# Supplementary Note: Sequence Changes in a Minibinder Against a Bacterial Rossmann Fold Protein

The target is a Rossmann fold nucleotide-binding protein from Bacteria, and the binder is a 66-residue minibinder. The chosen site poses a mixed chemical problem. A greasy surface of leucine, valine and isoleucine side chains is bordered by arginines on one side and by aspartates and exposed loop backbone on the other. A binder must cover the first while satisfying the polar groups around it. Structures and outcomes alike were computed, not measured, and any of them may be mistaken.

Target sequence: MTTPPASARPRQVCVLGSAEPGSPAYDLAASAGELIARLGLTLVSGCGSPATRVAAERALAAGGTVVSIVPSDDIGLKDWPCTVLIPCGMGDARNLLMALAGDACLVIGGRAGTKSEVCLAWLHRRPLLPLTGCGGWSDRLDQDPPDERGNSPILPWNSVATLESQLRALGLVTQ

Starting binder sequence: QGVRIRLLAIIEISPGMYEARLRIRSGGRVTDFYLDLTRDMARNMIRQLARHYPDFTTPKFRPRRR

Predicted complex (target, then binder):
């Protein structure tokens, strides 16, 4: 486990995954975005799914900061909801930046891109907070972690209330 | 007013890994944002930020302080 974070470093939560609009997972992604903002945490998003978009939108609406990291060297996604967009110009290597940007990583469903980010977060001991109870890959992550090495805490959540409890248990909320 | 972003520091946190400290100014709000990345990732990010944010400047890469 890493050393305690340096004092005064703001806490950042990345939101990974996918969910279809109208699904319970999508609604919980939206609520998670709002919660992250209300807790004074910075939301970190990519640009590839409706779930991460709605989380970003709700975080902004709640007055939060959203930083979006995109793989291109072009700000062609200028309509993406964010405070600031970081074009990293790395293609799929952007997934490592996403994994390392989170002091914790929410996981909502997930396909190949999300799985790669989760495995990178695992290799770098970042806490993983999989949404459970809605199906999809994230629902199985606690029972089937990336490998046997026990790198990251895996802290499932199935509601906004349990998500808040997990974020507080990690020491990310400072008031 | 537009969004402004400054790279305040890039400090080595372990061999080959750096912490970039970014300051984001938007709508009167200031937020510091941190990225952990390799030197090559930092160079790529810096190049893109300089291209897209006209007031962006680059500090020197710094070794970890004791």
């Amino acid at each position: 486990m890493t050393t305690p974070p340096a004092s005064a470093r703001p806490r950042q939560v990345c939101v990974l995954g996918s969910a279809e609009p109208g699904s319970p997972a999508y609604d919980l992604a939206a609520s998670a975005g709002e919660l992250i903002a209300r807790l004074g945490l910075t939301l970190v998003s990519g640009c590839g799914s409706p779930a991460t978009r709605v989380a970003a939108e709700r975080a902004l609406a709640a007055g939060g900061t959203v930083v979006s990291i995109v793989p291109s060297d072009d700000i062609g996604l200028k309509d993406w909801p964010c405070t600031v967009l970081i074009p990293c110009g790395m293609g799929d290597a952007r997934n490592l930046l996403m994994a390392l940007a989170g002091d914790a990583c929410l996981v909502i469903g997930g396909r190949a891109g999300t799985k790669s980010e989760v495995c990178l977060a695992w290799l770098h001991r970042r806490p993983l907070l999989p949404l459970t109870g809605c199906g999809g890959w994230s629902d199985r992550l606690d029972q089937d972690p990336p490998d046997e090495r026990g790198n990251s805490p895996i802290l499932p959540w199935n509601s906004v209330a349990t998500l808040e409890s997990q974020l507080r248990a990690l020491g990310l909320v400072t008031q | 007013q537009g969004v402004r972003i400054r790279l305040l520091a890039i400090i080595e946190i372990s061999p080959g890994m750096y912490e970039a400290r970014l300051r984001i100014r938007s709508g009167g709000r200031v937020t510091d944002f941190y990225l952990d990345l390799t030197r090559d990732m930092a160079r790529n990010m810096i190049r893109q930020l300089a291209r897209h944010y006209p007031d962006f400047t680059t500090p020197k890469f710094r070794p970890r302080r004791r």

In the starting model, binder Phe33, Leu35, Leu37 and Met41 covered the greasy surface. Binder Glu19 and Asp36 formed salt bridges with target Arg9, and Asp36 also paired with target Arg126. Binder Gln48, His52 and Tyr53 met the loop and strand from Asp73 to Cys88.

## 1. Trial 1: F33Q, L37E and N44D

Three mutations were made to the starting design. On the binder's third strand, Phe33 packed on target Gln12, Thr42, Val44, Val67 and Ile86, and Leu37 packed on target Leu97. On the helix, Asn44 touched target Met90.

The variant underperformed in silico by a wide margin, and the starting design stayed the current lead. The model gave no reliable placement, so new contacts cannot be read. Putting a polar and a charged side chain against a greasy surface is a likely reason.

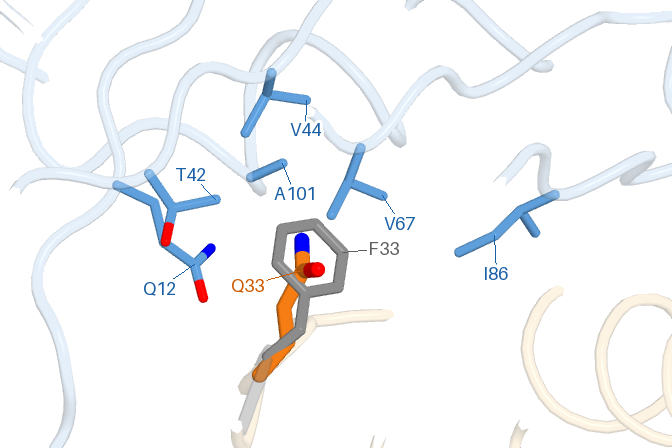
The F33Q mutation laid onto the earlier design's pose, with the old side chain in gray, the new one in orange and target residues including Gln12, Thr42, Val67 and Ile86 in blue. Dashes in these pictures mark polar contacts in a single prediction; the description keeps to bonds found in a majority of the models.

## 2. Trial 2: I5F, Y34F, Q48Y and L49K

Binder Ile5 lay at the edge of target Val84, and Leu49 at the edge of Ile86 and Pro87. Tyr34 packed on target Arg9 and Pro10, with a backbone hydrogen bond to Gln12. Gln48 packed on Asp73, Pro87 and Cys88.

This combination was computed to be strongly unfavorable, so the lead was unchanged. Phe5 packed on Val84 and Phe34 kept its predecessor's contacts. Tyr48 bonded to the backbone of Asp73 but left Pro87 and Cys88, while Lys49 found no lasting partner. Binder Leu37, Asn44 and His52 also lost contacts. A charged lysine beside greasy residues may have contributed.

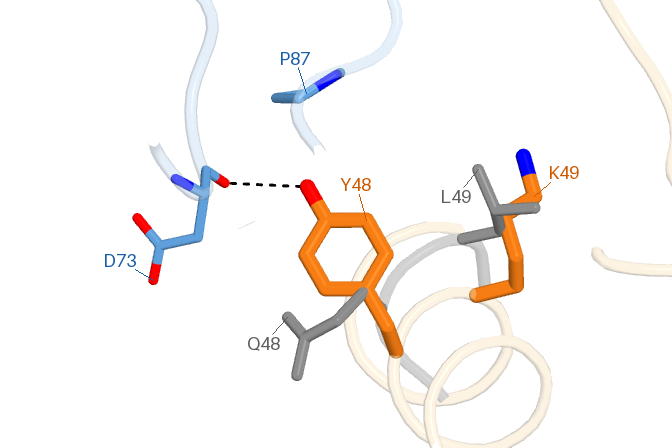
Q48Y and L49K near target Asp73 and Pro87, with the old binder laid onto the new pose.

## 3. Trial 3: E19Y, L22W and L37I

Binder Glu19 held its salt bridge with target Arg9, Leu22 grazed Ile86, and Leu37 packed on Leu97.

The change was computed to be neutral, and the starting design remained the lead. Tyr19 packed on Arg9 in place of the salt bridge, Trp22 made no lasting contact, and Ile37 only brushed Leu97. Binder Phe33 lost several contacts, while Arg21 gained a hydrogen bond to the backbone of target Ala8. These gains and losses perhaps offset one another.

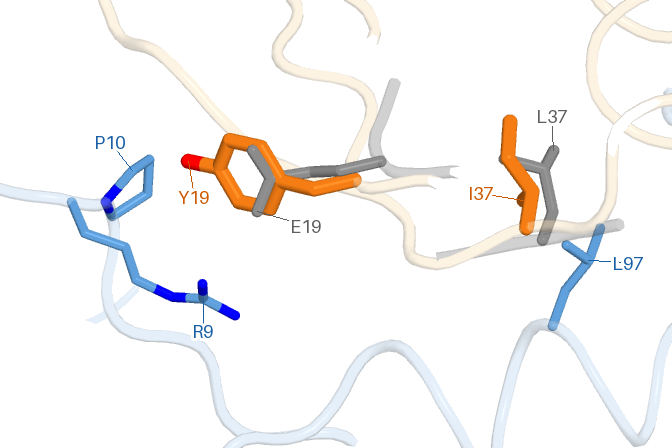
E19Y and L37I, drawn with target Arg9, Pro10 and Leu97.

## 4. Trial 4: S26K, N44R and Q48N

Binder Ser26 sat at the margin of target Thr83. Asn44 packed on Met90, and Gln48 on Asp73, Pro87 and Cys88.

The variant outperformed the starting design in silico and became the current lead. Lys26 packed on Thr83. Arg44 hydrogen-bonded to the backbone of Gly89, and Asn48 bonded to both the Asp73 side chain and the backbone of Pro87. His52 switched from the backbone of Asp73 to the side chain of Asp74. The added polar contacts plausibly helped, though the three mutations cannot be ranked.

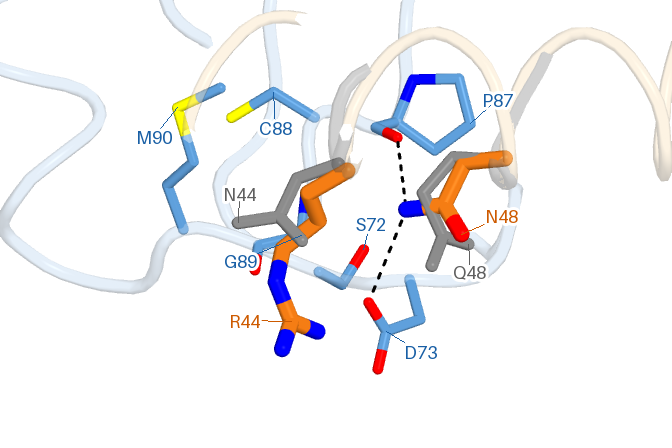
Q48N and N44R beside target Asp73, Pro87, Gly89 and Met90.

## 5. Trial 5: L22R, K26L and N48H

In the new lead, binder Leu22 still grazed target Ile86, and Lys26 packed on Thr83. Asn48 held its hydrogen bonds to Asp73 and the backbone of Pro87.

The set underperformed in silico by a wide margin and was dropped. With no dependable pose, the contacts cannot explain the result. Placing charged Arg22 near Ile86 is one possible liability.

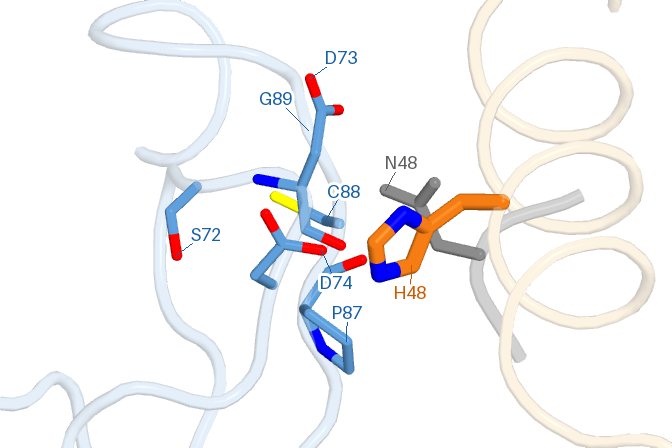
N48H laid onto the earlier design's pose, with target Asp73, Asp74, Pro87 and Gly89 among the residues drawn.

## 6. Trial 6: M17I, L22Y and Y53V

Binder Met17 packed on target Leu100, and Leu22 lay near Ile86. Tyr53 packed on Ile75 and Val84 and hydrogen-bonded to the backbone of Leu85.

The result was computed to be unfavorable, leaving the lead in place. Ile17 moved to target His124, and neither Tyr22 nor Val53 made a lasting contact. Valine's side chain cannot replace tyrosine's hydrogen bond, a probable part of the loss.

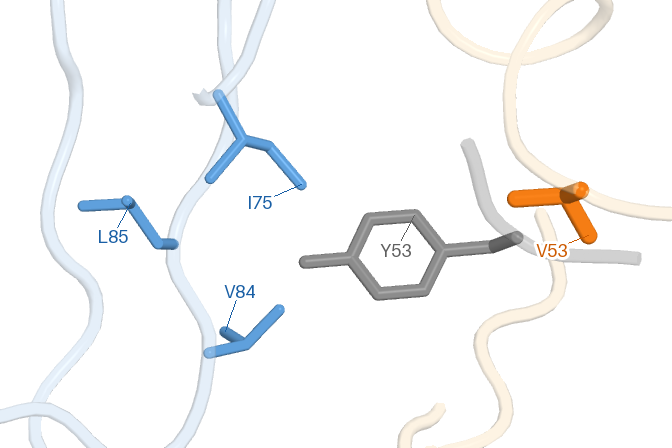
Y53V, with target Ile75, Val84 and Leu85.

## 7. Trial 7: V3P, T31S, Y34W and H52N

Binder Val3 packed on target Val84, and Thr31 packed on and hydrogen-bonded to Thr65. Tyr34 packed on Arg9, with a backbone bond to Gln12. His52 bonded to Asp74 and packed on Ile75 and Pro87.

This variant outperformed the lead in silico and replaced it. Pro3 and Ser31 preserved the earlier contacts. Trp34 spread over Arg9, Pro10, Gln12, Ala101 and Gly102, with side-chain hydrogen bonds to Gln12 and the backbone of Pro10. Asn52 bonded to the backbone of Asp73 and Ile75. The larger aromatic surface of Trp34 may have helped, but no variant isolated it.

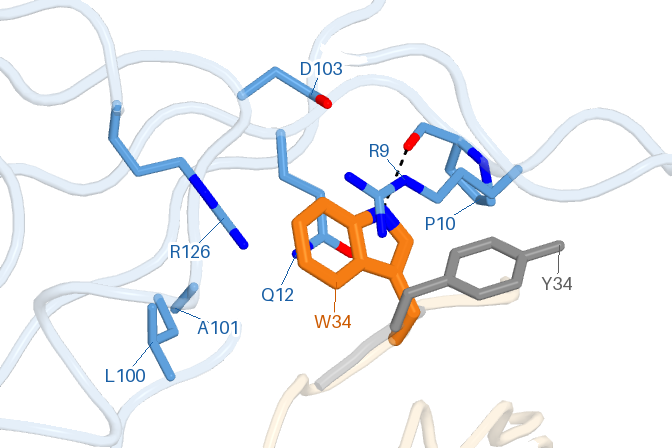
Y34W among target residues including Arg9, Pro10, Gln12, Ala101 and Asp103.

## 8. Trial 8: D36E, R43E and M45I

Binder Asp36 formed salt bridges with target Arg9 and Arg126. Arg43 had no lasting contact, and Met45 packed on Ile86.

The outcome was computed to be neutral, and the lead was kept. Glu36 retained both salt bridges, Glu43 remained without a partner, and Ile45 reached Cys88, Met90 and Leu97 as well as Ile86. Binder Met17, Leu37 and Met41 each lost a leucine contact. The unchanged charge at position 36 fits the small effect.

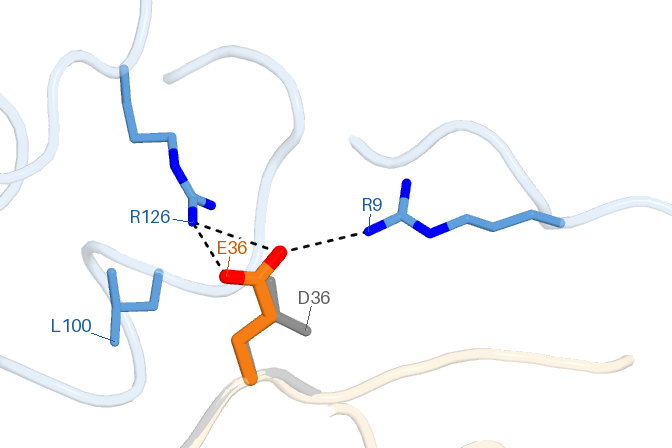
D36E, drawn with target Arg9, Leu100 and Arg126.

## 9. Trial 9: M17L, D36M, M45W and L49I

Binder Met17 packed on target Leu100, and Asp36 paired with Arg9 and Arg126. Met45 and Leu49 both packed on Ile86.

The combination underperformed in silico, so it was not carried forward. Leu17 and Met36 made only marginal contacts. Trp45 moved to Cys88 and Met90, while Ile49 stayed on Ile86. Uncharged Met36 cannot form salt bridges with the two arginines, which probably counted against it.

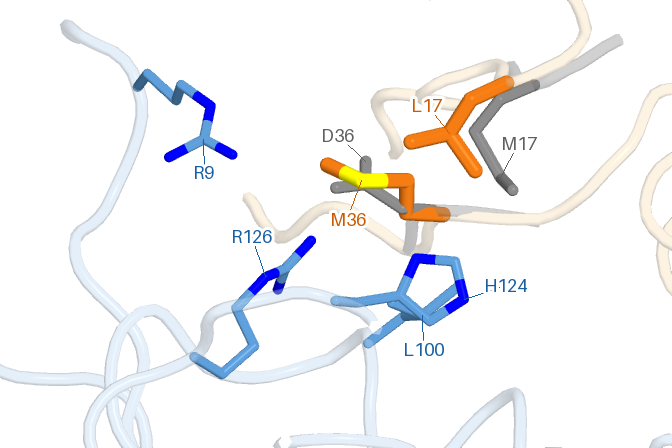
D36M and M17L near target Arg9, Leu100, His124 and Arg126.

## 10. Trial 10: R21Q, D36H, L37Y and N52I

Binder Arg21 bonded to the backbone of target Ser7 and packed on Arg9. Asp36 held its two salt bridges, and Leu37 packed on Leu97. Asn52 bonded to the backbone of Asp73 and Ile75.

These mutations were computed to be strongly unfavorable, and the lead stood. Gln21 lost its contacts, His36 kept only a hydrogen bond to Arg126 alongside packing on Leu100, and Tyr37 merely skimmed Leu97 and Leu100. Ile52 still packed on Ile75 and Pro87, but its side chain cannot hydrogen-bond. The combined polar losses offer a likely explanation.

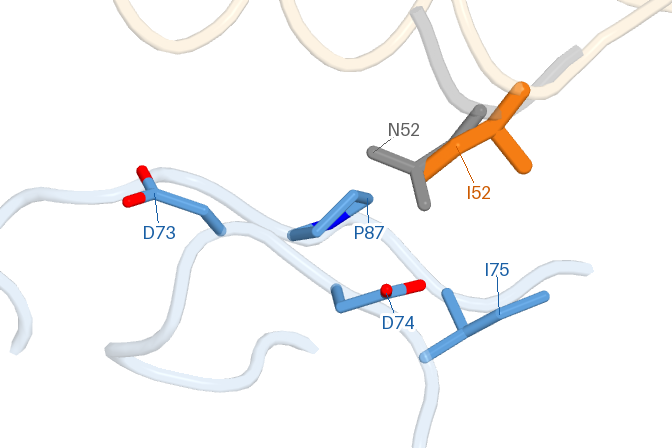
N52I, with target Asp73, Asp74, Ile75 and Pro87.

## 11. Trial 11: K26E, R29S and Y53L

Binder Lys26 bonded to the backbone of target Cys82 and packed on Thr83. Arg29 bonded to the backbone of Gly63, and Tyr53 to that of Leu85.

The variant underperformed in silico and was set aside. All three hydrogen bonds vanished: Glu26 and Leu53 kept only slight contacts, and Ser29 had none that lasted. Binder Asp36 also lost its salt bridge with Arg9. Losing this polar rim plausibly outweighed the greasier Leu53.

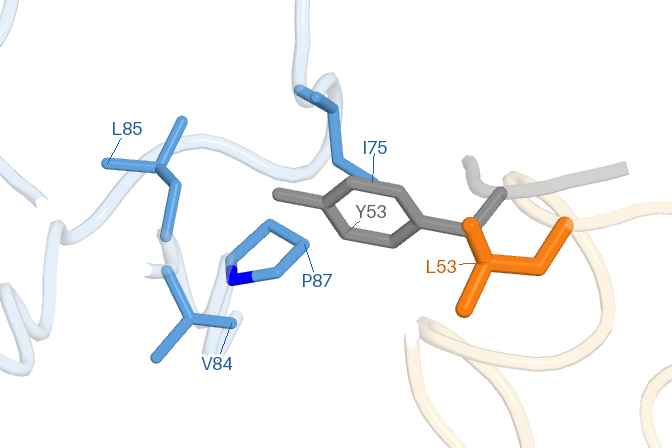
Y53L, drawn with target Ile75, Val84, Leu85 and Pro87.

## 12. Trial 12: W34R, L35T and N52F

Binder Trp34 covered target Arg9, Pro10, Gln12, Ala101 and Gly102. Leu35 packed on Leu97, and Asn52 bonded to the backbone of Asp73 and Ile75.

The set was computed to be unfavorable, so the lead did not change. Arg34 gained a salt bridge with Asp103 but sat close to the like-charged Arg9 and Arg126. Thr35 barely reached Leu97, and Phe52 packed on its neighbors without hydrogen bonds. Charge repulsion at position 34 is a reasonable suspect.

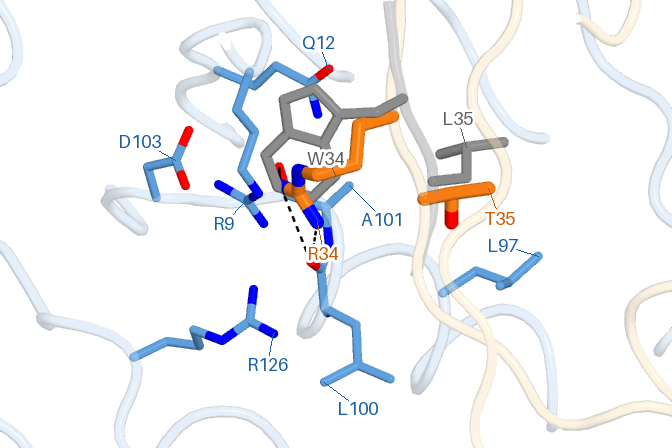
W34R and L35T among target residues including Arg9, Leu97, Asp103 and Arg126.

## 13. Trial 13: P3F, F33Q, W34Q and N48Q

Binder Pro3 packed on target Val84, and Phe33 on Val67, Val84 and Ile86. Trp34 covered the Arg9 to Gln12 edge, and Asn48 bonded to Asp73 and the backbone of Pro87.

The variant underperformed in silico by a wide margin and was discarded. No trustworthy pose emerged from which to read contacts. Exchanging two large aromatic side chains for polar glutamines probably removed much of the packing.

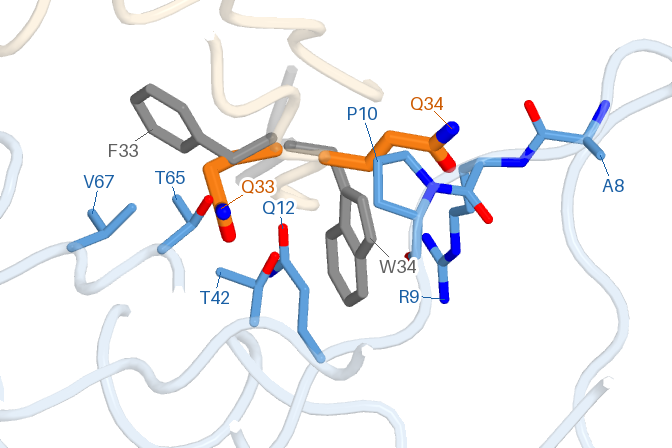
W34Q and F33Q laid onto the earlier design's pose, with target Arg9, Pro10, Gln12 and Val67 among the residues drawn.

## 14. Trial 14: W34L, D36Q and N48H

Binder Trp34 had its broad contacts, Asp36 its salt bridges with target Arg9 and Arg126, and Asn48 its bonds to Asp73 and the backbone of Pro87.

The outcome was computed to be unfavorable, and the lead held. The whole binder shifted. Leu34 kept only Arg9 and the backbone bond to Gln12, Gln36 packed on Leu100, and His48 bonded to the backbone of Leu85. Binder Glu19 also lost Arg9. Smaller Leu34 and uncharged Gln36 likely weakened the predicted hold on this edge.

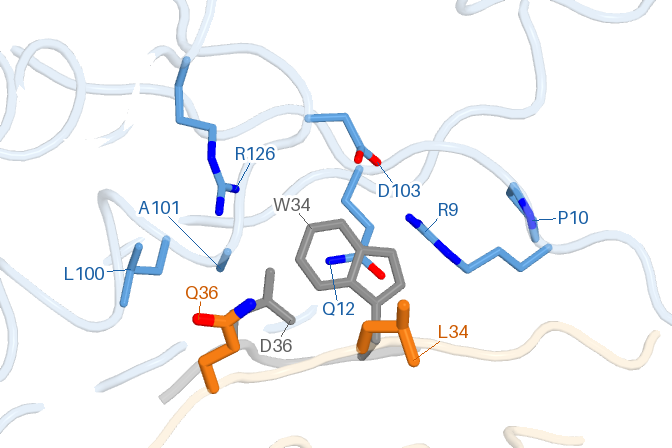
W34L and D36Q near target Arg9, Gln12, Leu100 and Arg126.

## 15. Trial 15: R21H, D36E and D40A

Binder Arg21 bonded to the backbone of target Ser7 and packed on Arg9. Asp36 paired with Arg9 and Arg126, while Asp40 had no lasting contact.

The mutations were computed to be neutral, and the lead was retained. His21 lost its contacts, Glu36 kept the salt bridge with Arg126 but not the one with Arg9, and Ala40 remained without a partner. Phe33 regained Gln12, Thr42 and Val44, perhaps compensating for losses elsewhere.

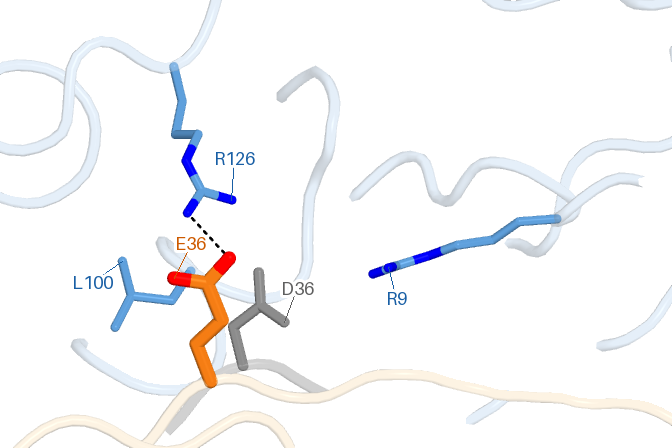
D36E, with target Arg9, Leu100 and Arg126.

## 16. Trial 16: E19K, F33M, L35I and R51N

Binder Glu19 formed a salt bridge with target Arg9, and Arg51 one with Asp74. Phe33 packed on Val67, Val84 and Ile86, and Leu35 on Leu97.

The variant underperformed in silico by a wide margin and was rejected. Its placement was too uncertain for contacts to be assigned. Lys19 would bring positive charge toward Arg9, a likely problem.

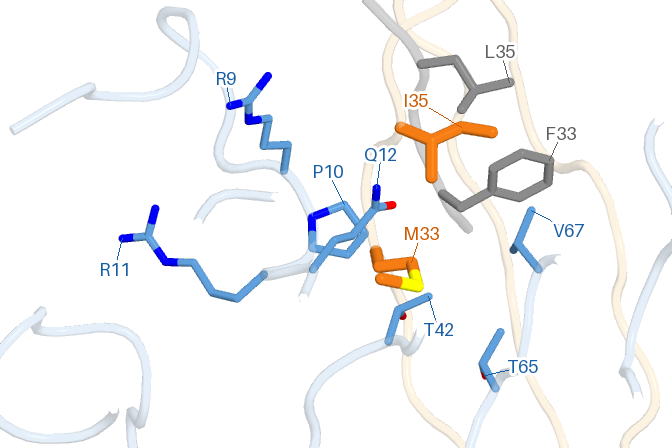
F33M and L35I laid onto the earlier design's pose, with target Gln12, Thr42, Thr65 and Val67 among the residues drawn.

## The final design

The best design overall came from Trial 7. It differs from the start by V3P, S26K, T31S, Y34W, N44R, Q48N and H52N.

Final binder sequence: QGPRIRLLAIIEISPGMYEARLRIRKGGRVSDFWLDLTRDMARRMIRNLARNYPDFTTPKFRPRRR

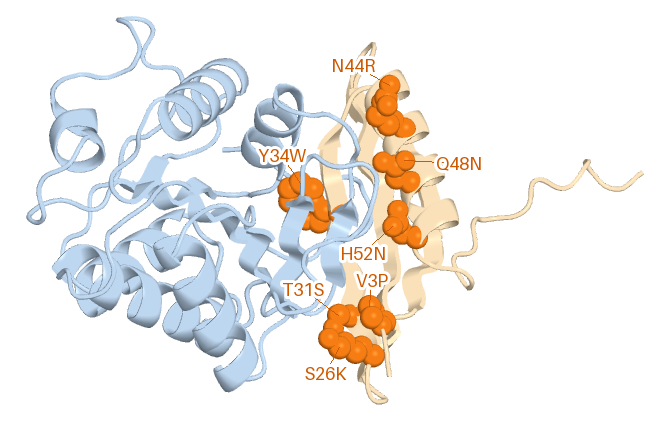
The whole final complex, with the target in pale blue, the binder in pale orange and the side chains that differ from the start as orange spheres.

## What this target wants from a binder

The predictions favor a greasy center with a polar, charge-matched rim. Because mutations were tested in groups, these lessons are tentative.

At the center, binder Phe33 and Leu35 are best kept large and greasy: every group that replaced either one did worse. Leu37 is similar, although a group containing isoleucine there was neutral. Glutamate or tyrosine at 37 appeared only in groups that lost badly.

Along the arginine edge, the predictions favor tryptophan at 34, where arginine, glutamine and leucine each came with a loss. Position 36 wants a negative charge. Groups with glutamate there were neutral, while those with methionine, histidine or glutamine did worse. Position 19 tolerated tyrosine in a neutral group, but lysine there risks repelling Arg9.

On the opposite rim, Lys26, Arg29, Arg44, Asn48, Asn52 and Tyr53 supply hydrogen bonds to target loops and strand edges. The predictions favor polar side chains of suitable size here, since polarity alone did not rescue the groups with histidine or glutamine at 48. Greasy replacements at 52 and 53 should be avoided, as should negative charge at 26.